Biochemist: A phenylalanine sits in a loop at this site, with a leucine beside it and a glutamate close by. What protein does it belong to?

Structural biologist: PtpB, a putative low molecular weight protein-tyrosine-phosphatase from Eubacteriales. All the structures and outcomes here are computed rather than measured, so real binding may differ.

Biochemist: The target sequence is: MGFQQEVIVFDKIIFVCTGNHSRSPMAETIYKSLAEDEGLPSISRGLVVLFSEPINEKAEAVLENHGLTCAVESSKELAKEDITDNSLILTMTDKQKKQAQEKFELEENVFTIKEFNGEEGEVKDPYGGTLVDYEECYNELLRLIKKTIYKLDEMGK

The starting design, a 66-residue minibinder, is: SNLPVPEKVVALNAAYARFLREVAPPPSDRTARKLEEQREEAVRTGDSAGLDETYTNIMRLEEAYL

Backbone model:
């Protein structure tokens, strides 16, 4: 038996929240800005998007104040064709993780973003809140995504 | 479908009232407005498929947000 540890190699990241108009678009945008050309392909999706809509104005404003242009033009529902065998799915809440697992019969590679980074808790929905609430959400996602990039680099050596 | 249209309308309007009560604030203002428009059109026309679709959409939103 060799001493080689089995390495999980992801071929893309899917950031998931419920509606794909606030949290997951910010997460995708932050990830792309930090990982640039050396990161994994990334997208973001919502678990339920009945009607596609523009990204939340407060989310866009917060991103622009940080020098970023939102990577997402409009909300899109997560579909089976988005998911590959080696897709890393990062949700904002435990409920979203469970829903994604159940809807798509996923047994692996689905985590909350906090869980993936060894933390407890969830990224709360800023919708209905103020620009300050969106700024706090942005800062939390920024912190978590920096940790996520670090962890992914360690896994890929 | 397995329900007459009048019974579907009653069921849909009851589900919509519960949705408004239980899911506050709404998922988004745009989604809330379009869902109400969808409900109103299905009720106005008596479109059985439209009634079913709107009811299903309400249930999906409740499950995701509650």
């Amino acid at each position: 038996m060799g001493f080689q540890q089995e390495v999980i190699v992801f071929d893309k990241i899917i950031f998931v929240c419920t509606g794909n108009h606030s949290r997951s678009p910010m997460a995708e945008t932050i990830y792309k800005s930090l990982a640039e050309d050396e990161g994994l392909p990334s997208i973001s999706r919502g678990l339920v998007v009945l009607f596609s809509e523009p990204i939340n104005e407060k989310a866009e404003a917060v991103l622009e104040n940080h020098g970023l242009t939102c990577a997402v033009e409009s909300s899109k529902e997560l579909a089976k064709e988005d998911i590959t065998d080696n897709s890393l799915i990062l949700t904002m809440t435990d409920k979203q993780k469970k829903q994604a697992q159940e809807k798509f019969e996923l047994e692996e590679n689905v985590f909350t973003i906090k869980e993936f980074n060894g933390e407890e808790g969830e990224v709360k929905d800023p919708y209905g809140g103020t620009l300050v609430d969106y700024e706090e959400c942005y800062n939390e996602l920024l912190r978590l995504i920096k940790k996520t990039i670090y962890k992914l680099d360690e896994m890929g050596k | 479908s397995n329900l007459p249209v009048p019974e579907k309308v009653v069921a849909l309007n009851a589900a919509y009232a519960r949705f408004l009560r239980e899911v506050a604030p709404p998922p988004s203002d745009r989604t809330a407005r379009k869902l109400e428009e969808q409900r109103e059109e299905a009720v106005r026309t008596g479109d059985s498929a439209g009634l079913d679709e709107t009811y299903t959409n309400i249930m999906r939103l409740e499950e995701a947000y509650l």

The first round mutates binder Arg30 to Glu and Glu63 to Asp. For binding, is that an upgrade or a downgrade?

Structural biologist: Neither; the prediction is a sideways move, so the starting sequence remains the working design. In the binder's second helix, Glu30 still meets target Glu53 but loses target Pro54. In the third helix, Asp63 keeps a backbone hydrogen bond to target Gln99 and adds one to target Lys95.

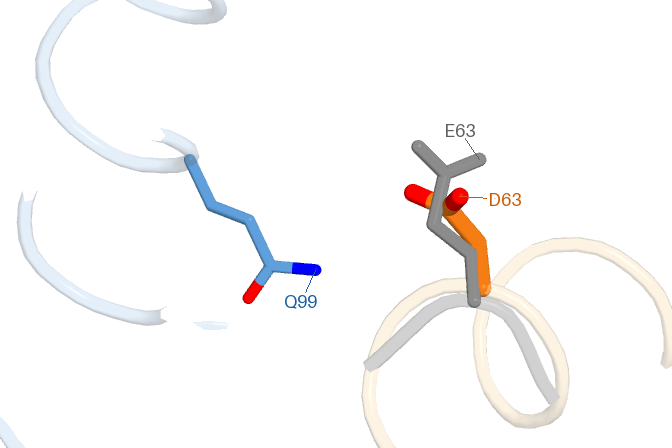
Binder Glu63 to Asp near target Gln99, with the old side chain gray, the new one orange and the target blue. Throughout, dashed lines are the polar contacts of just the one model drawn; the discussion ignores those that don't recur across predictions.

Biochemist: Would ordering Asn57 to Glu with Ala64 to Val give me a better binder?

Structural biologist: No, a far worse one is predicted, and both are dropped. Both lie in the third helix. Position 57 stays against target Leu50. Ala64 touches target Val48, while valine also reaches the target's Thr18 and Gln99. That may be crowding, though this pair cannot separate the mutations.

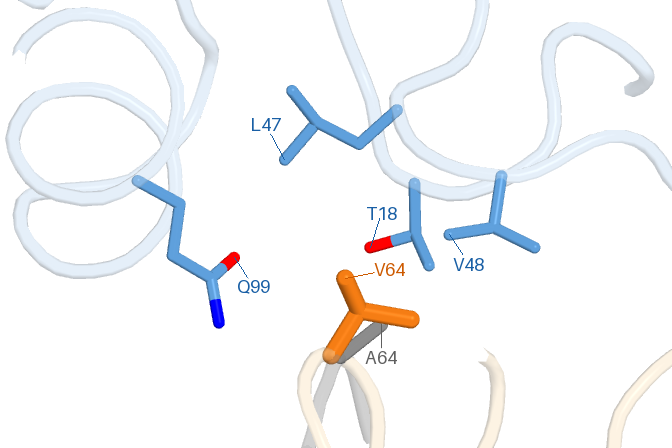
Binder Ala64 to Val among target Thr18, Leu47, Val48 and Gln99.

Biochemist: Which direction does binding move with Pro26 to Leu and Ser28 to Thr?

Structural biologist: Upward in the model, and both enter the working design. Ser28, in a binder loop, hydrogen-bonds to target Glu53 and rests against target Tyr127. Threonine keeps those interactions and also nestles against the target's His21 and Glu53, while binder Thr31 gains a hydrogen bond to that glutamate. The extra methyl plausibly improves the fit without sacrificing the hydroxyl. Position 26, in the first helix, only grazes Tyr127 either way, but may still contribute.

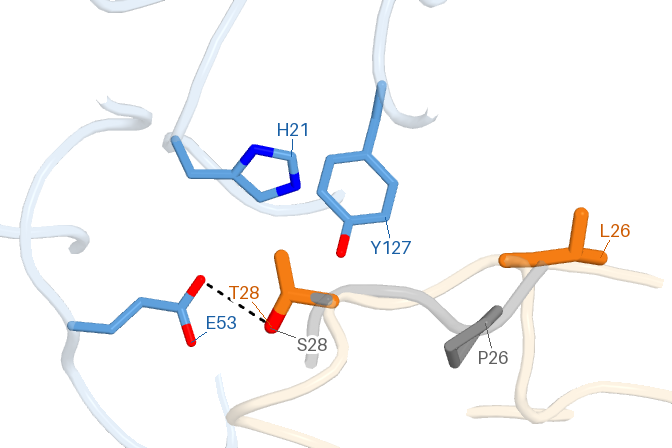
Binder Ser28 to Thr and Pro26 to Leu, with target His21, Glu53 and Tyr127.

Biochemist: Is Leu26 to Phe with Thr31 to Tyr an upgrade or a downgrade?

Structural biologist: A large predicted downgrade, so neither stays. Phe26 still only brushes target Tyr127. Tyr31, in the second helix, trades the hydrogen bond with target Glu53 for one to the backbone of target Leu50, and leans on target Phe51. Binder Thr28 also loses its hold on the target's His21 and Glu53, suggesting that the big ring disrupts its neighborhood.

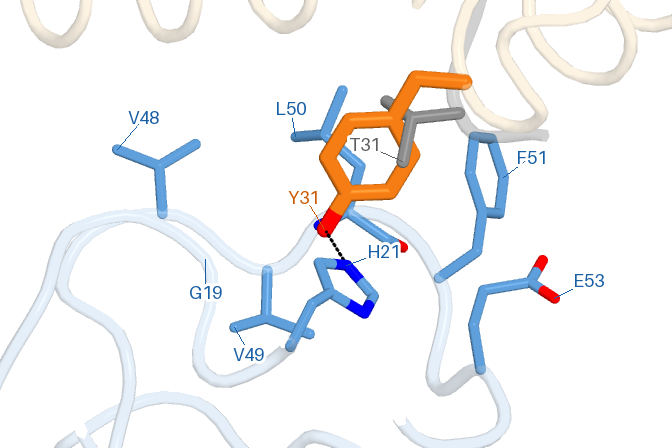
Binder Thr31 to Tyr, with target residues including His21, Leu50, Phe51 and Glu53.

Biochemist: Would Thr28 to Phe give me a better binder than I have now?

Structural biologist: No, a much worse one by prediction, so threonine stays. Phenylalanine gives up the hydrogen bond to target Glu53 and the close fit with target His21, and merely skims the target's Thr18 and Tyr127. Binder Pro27 and Thr31 gain contact with target Tyr127 and Phe51 respectively, without making up the loss. This spot seems to suit a small hydroxyl-bearing residue.

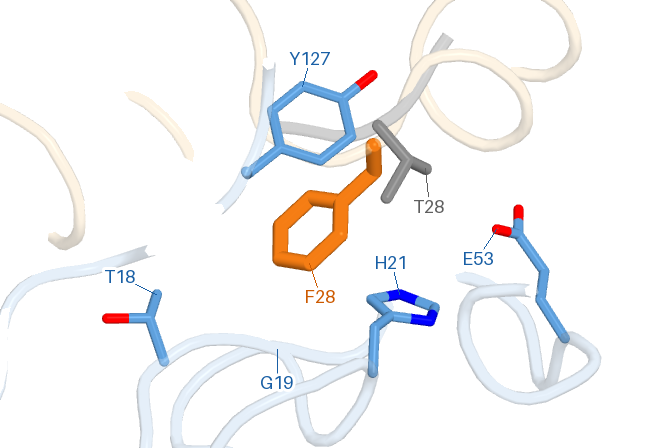
Binder Thr28 to Phe beside target Thr18, Gly19, His21, Glu53 and Tyr127.

Biochemist: Which way does binding go with Leu61 to Phe and Ala64 to Gln?

Structural biologist: Sharply downward in the prediction, and both are discarded. In the third helix, Phe61 meets target Leu50 as leucine does. Gln64 keeps target Val48, reaches target Thr18 and hydrogen-bonds to target Gln99. Other contacts appear, including a salt bridge from binder Arg30 to target Glu57, but binder Thr28 loses the target's His21 and Glu53. Added bulk may shift the whole binder.

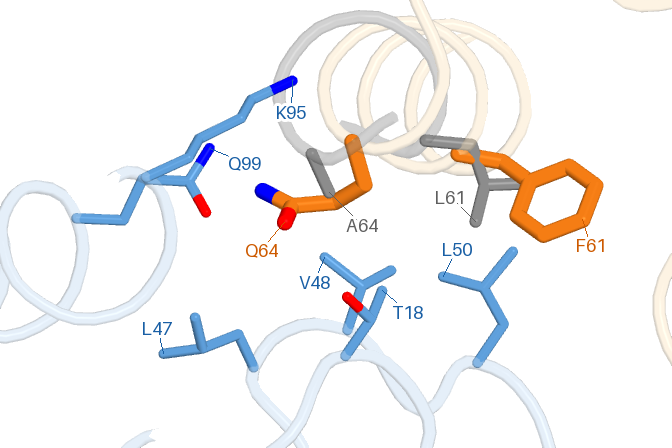
Binder Ala64 to Gln and Leu61 to Phe, with target residues including Thr18, Val48, Leu50 and Gln99.

Biochemist: Upgrade or downgrade for Asp29 to Leu with Tyr65 to Asn?

Structural biologist: A steep computed downgrade, leaving the working design unchanged. Leu29 preserves the backbone hydrogen bond to target Tyr127. At the end of the third helix, Tyr65 lies against target Thr18, whereas asparagine hardly reaches target Lys95. Losing the ring's surface could matter, but either mutation may be responsible.

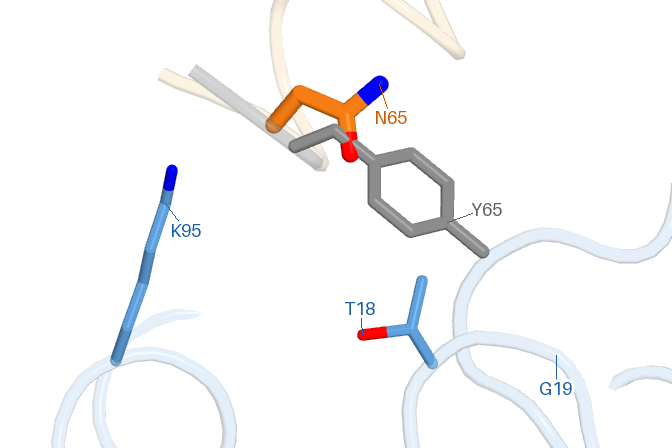
Binder Tyr65 to Asn near target Thr18, Gly19 and Lys95.

Biochemist: Would ordering Lys34 to Met get me a better binder?

Structural biologist: No, an equivalent one is expected, and lysine stays. Both side chains reach from the second helix to target Phe51. The contact probably relies on lysine's hydrocarbon stretch, which methionine can mimic.

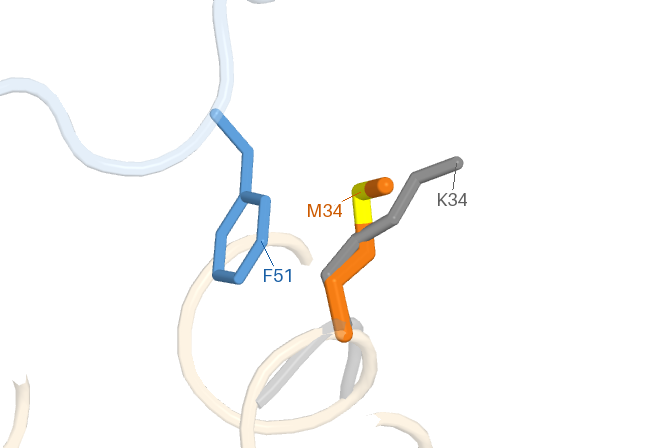
Binder Lys34 to Met beside target Phe51.

Biochemist: Where does binding move with Asn57 to Glu alone?

Structural biologist: Downward in the model, so asparagine remains. Either residue touches target Leu50, and binder Thr31 gains contact with target Phe51, so the contacts offer no clear explanation. A charge may be unwelcome beside leucine. The larger drop when Ala64 to Val accompanies it hints that valine has its own cost, although the backgrounds differ.

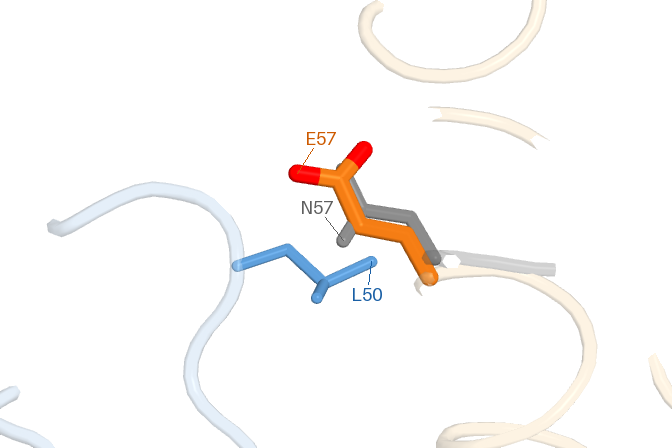
Binder Asn57 to Glu beside target Leu50.

Biochemist: Is Thr28 to Leu with Arg60 to Glu an upgrade or a downgrade?

Structural biologist: A major predicted downgrade, and neither is kept. The model cannot place this binder reliably, so its new contacts are unknown. In the working design, Arg60 on the third helix lies against target Val48 and forms a salt bridge with target Glu77, despite target Lys103 nearby. Glutamate might repel Glu77, and Leu28 lacks the hydroxyl that bonds to target Glu53.

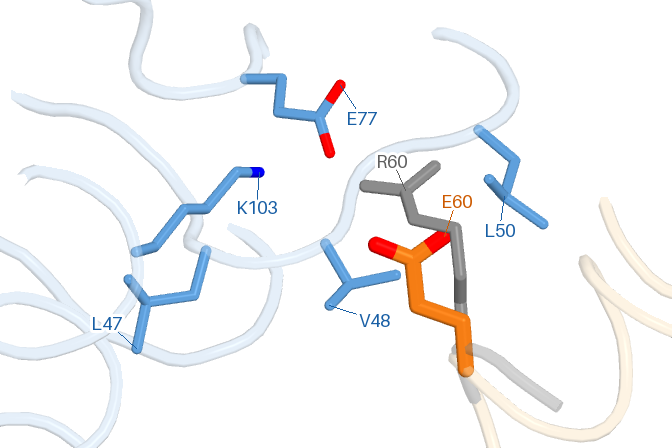
Binder Arg60 to Glu, with target Leu47, Val48, Leu50, Glu77 and Lys103.

Biochemist: Would I get a better binder from Thr28 to Ser with Leu66 to Phe?

Structural biologist: No, the prediction is far worse, and both are set aside. Serine keeps the hydrogen bond to target Glu53 and contact with target Tyr127, but loses the snug fit against the target's His21 and Glu53. At the binder's tail, Phe66 makes a backbone hydrogen bond to target Lys95, which leucine only grazes. The result fits a role for threonine's methyl without isolating it.

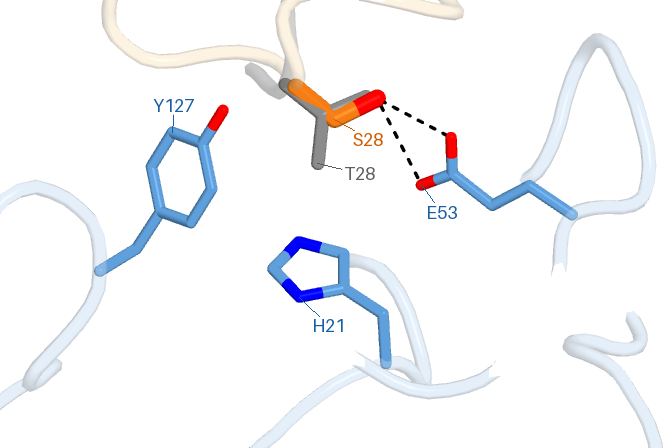
Binder Thr28 to Ser among target His21, Glu53 and Tyr127.

Biochemist: Which direction does Asp29 to Met take binding?

Structural biologist: Downward, as computed, so aspartate stays. The backbone hydrogen bond to target Tyr127 survives, so the contacts don't explain the drop. Aspartate often stabilizes the start of a helix, which is where it sits, and neither methionine nor the earlier leucine would be likely to do that as well.

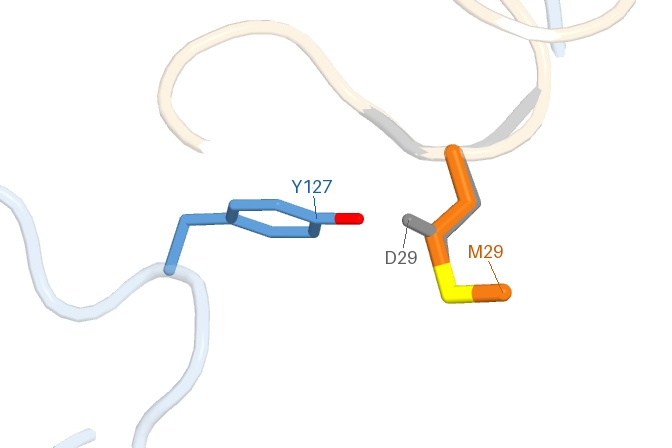
Binder Asp29 to Met next to target Tyr127.

Biochemist: And Leu26 to Pro with Lys34 to Ser, upgrade or downgrade?

Structural biologist: A large downgrade in the model, and neither carries forward. Position 26 still brushes target Tyr127 and position 34 still meets target Phe51, leaving the cause unclear. Serine may cover the ring less well than lysine or methionine, or proline may alter the backbone leading into the binder's loop.

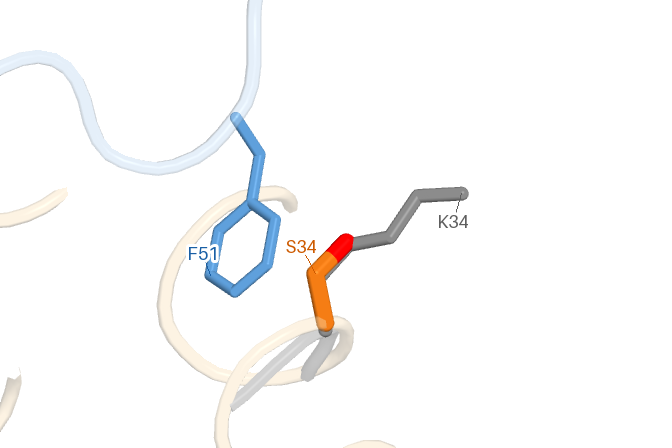
Binder Lys34 to Ser beside target Phe51.

Biochemist: Would ordering Lys34 to Met with Glu63 to Arg improve on what I have?

Structural biologist: No, predicted binding is equivalent, and the working design stands. Met34 again touches target Phe51. Arg63 keeps the backbone hydrogen bonds to the target's Lys95 and Gln99, and replaces a like-charge approach to target Glu102 with a salt bridge. Binder Thr31, however, loses its bond to target Glu53. Those effects may cancel, or the bridge may simply be worth little.

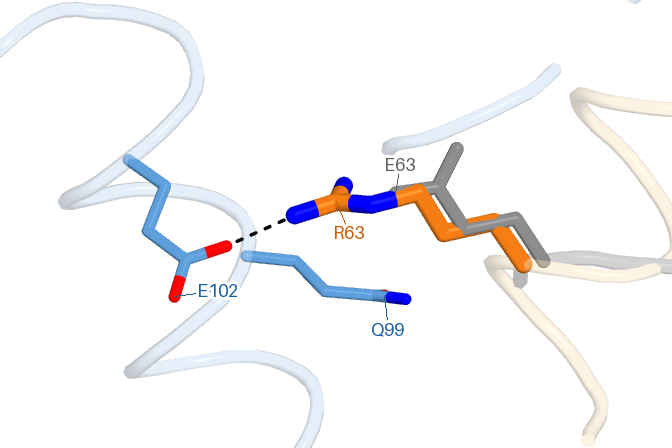
Binder Glu63 to Arg near target Gln99 and Glu102.

Biochemist: Which way does binding move with Thr31 to Val?

Structural biologist: Far downward in the prediction, so threonine is retained. Valine has nearly the same shape, with a methyl in place of the hydroxyl. It touches target Phe51 but cannot hydrogen-bond to target Glu53. Since tyrosine loses that bond too, a precisely placed hydroxyl looks important here.

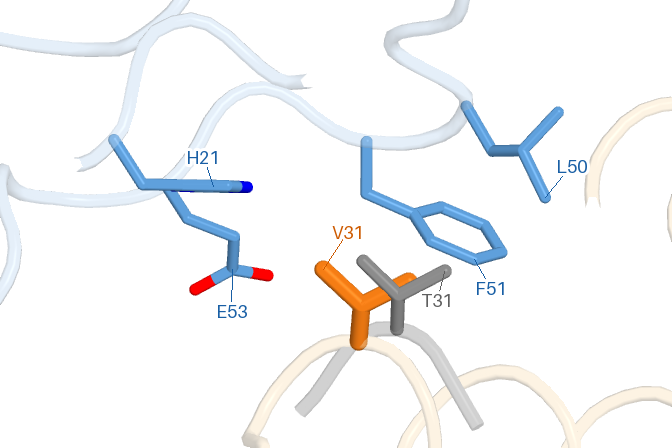
Binder Thr31 to Val among target His21, Leu50, Phe51 and Glu53.

Biochemist: Is Arg30 to Phe an upgrade or a downgrade?

Structural biologist: A predicted upgrade, and it joins the working design. Arginine rests against target Glu53, while phenylalanine keeps that contact and adds target Phe51. Burying one ring against another is the likely benefit. That also fits the round with glutamate here, where charge seems to matter little.

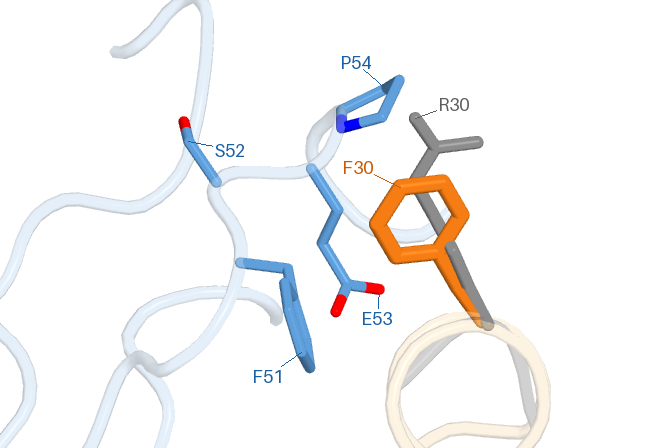
Binder Arg30 to Phe, with target Phe51, Ser52, Glu53 and Pro54.

Biochemist: Would Pro27 to Val with Arg39 to Tyr give me a better binder?

Structural biologist: Yes, a better one is predicted, and both are kept. Loop position 27 only skims target Tyr127 before and after, and position 39, in the second helix, has no consistent contact with the target. The contacts don't account for the gain, and neither mutation can take the credit alone.

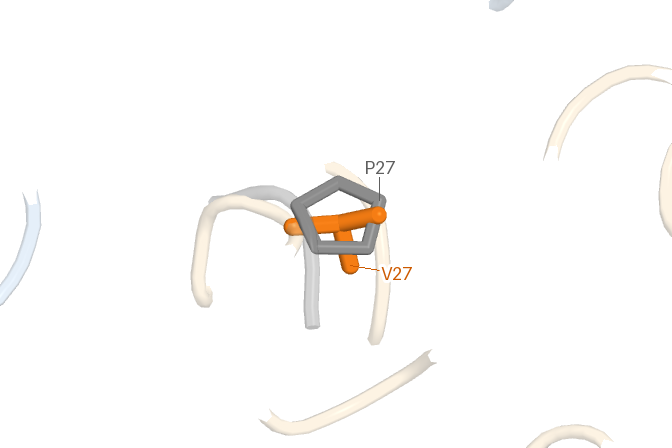
Binder Pro27 to Val, with no target residue close enough to be drawn.

Biochemist: Which design comes out best overall?

Structural biologist: The one carrying Pro26 to Leu, Pro27 to Val, Ser28 to Thr, Arg30 to Phe and Arg39 to Tyr. It is predicted to bind far better than the start, with a confidently modelled interface.

Its sequence is: SNLPVPEKVVALNAAYARFLREVAPLVTDFTARKLEEQYEEAVRTGDSAGLDETYTNIMRLEEAYL

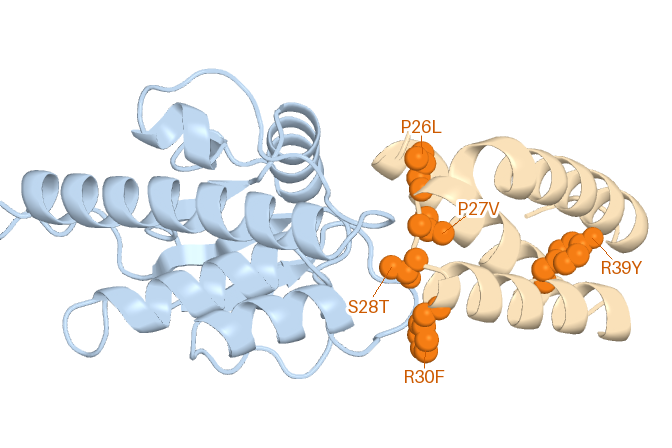
The whole final complex, with the target pale blue, the binder pale orange and side chains that differ from the start as orange spheres.

Biochemist: So what does this target want from a binder?

Structural biologist: The predictions favor small hydroxyl-bearing side chains facing target Glu53. Binder Thr28 and Thr31 both hydrogen-bond to it, and Thr28 also fits against the target's His21 and Tyr127. They favor an aromatic ring at binder position 30 and a long side chain, lysine or methionine, at 34 to cover target Phe51. Aspartate is preferred at 29, even though its bond to the target is a backbone one.

Along the third helix, they favor keeping binder Asn57, Arg60, Leu61 and Ala64 over the target's Val48 and Leu50, with Arg60 paired to target Glu77 and binder Tyr65 against target Thr18, though most of that evidence comes from paired mutations. Binder position 63 makes backbone bonds and tolerates either charge.

The predictions argue against bulky or purely hydrophobic replacements at binder positions 28 and 31, glutamate at 57 and, less certainly, an acid at 60 or anything large at 64. Extra contacts elsewhere bring no predicted gain in the variants that lose a threonine's hydrogen bond to target Glu53.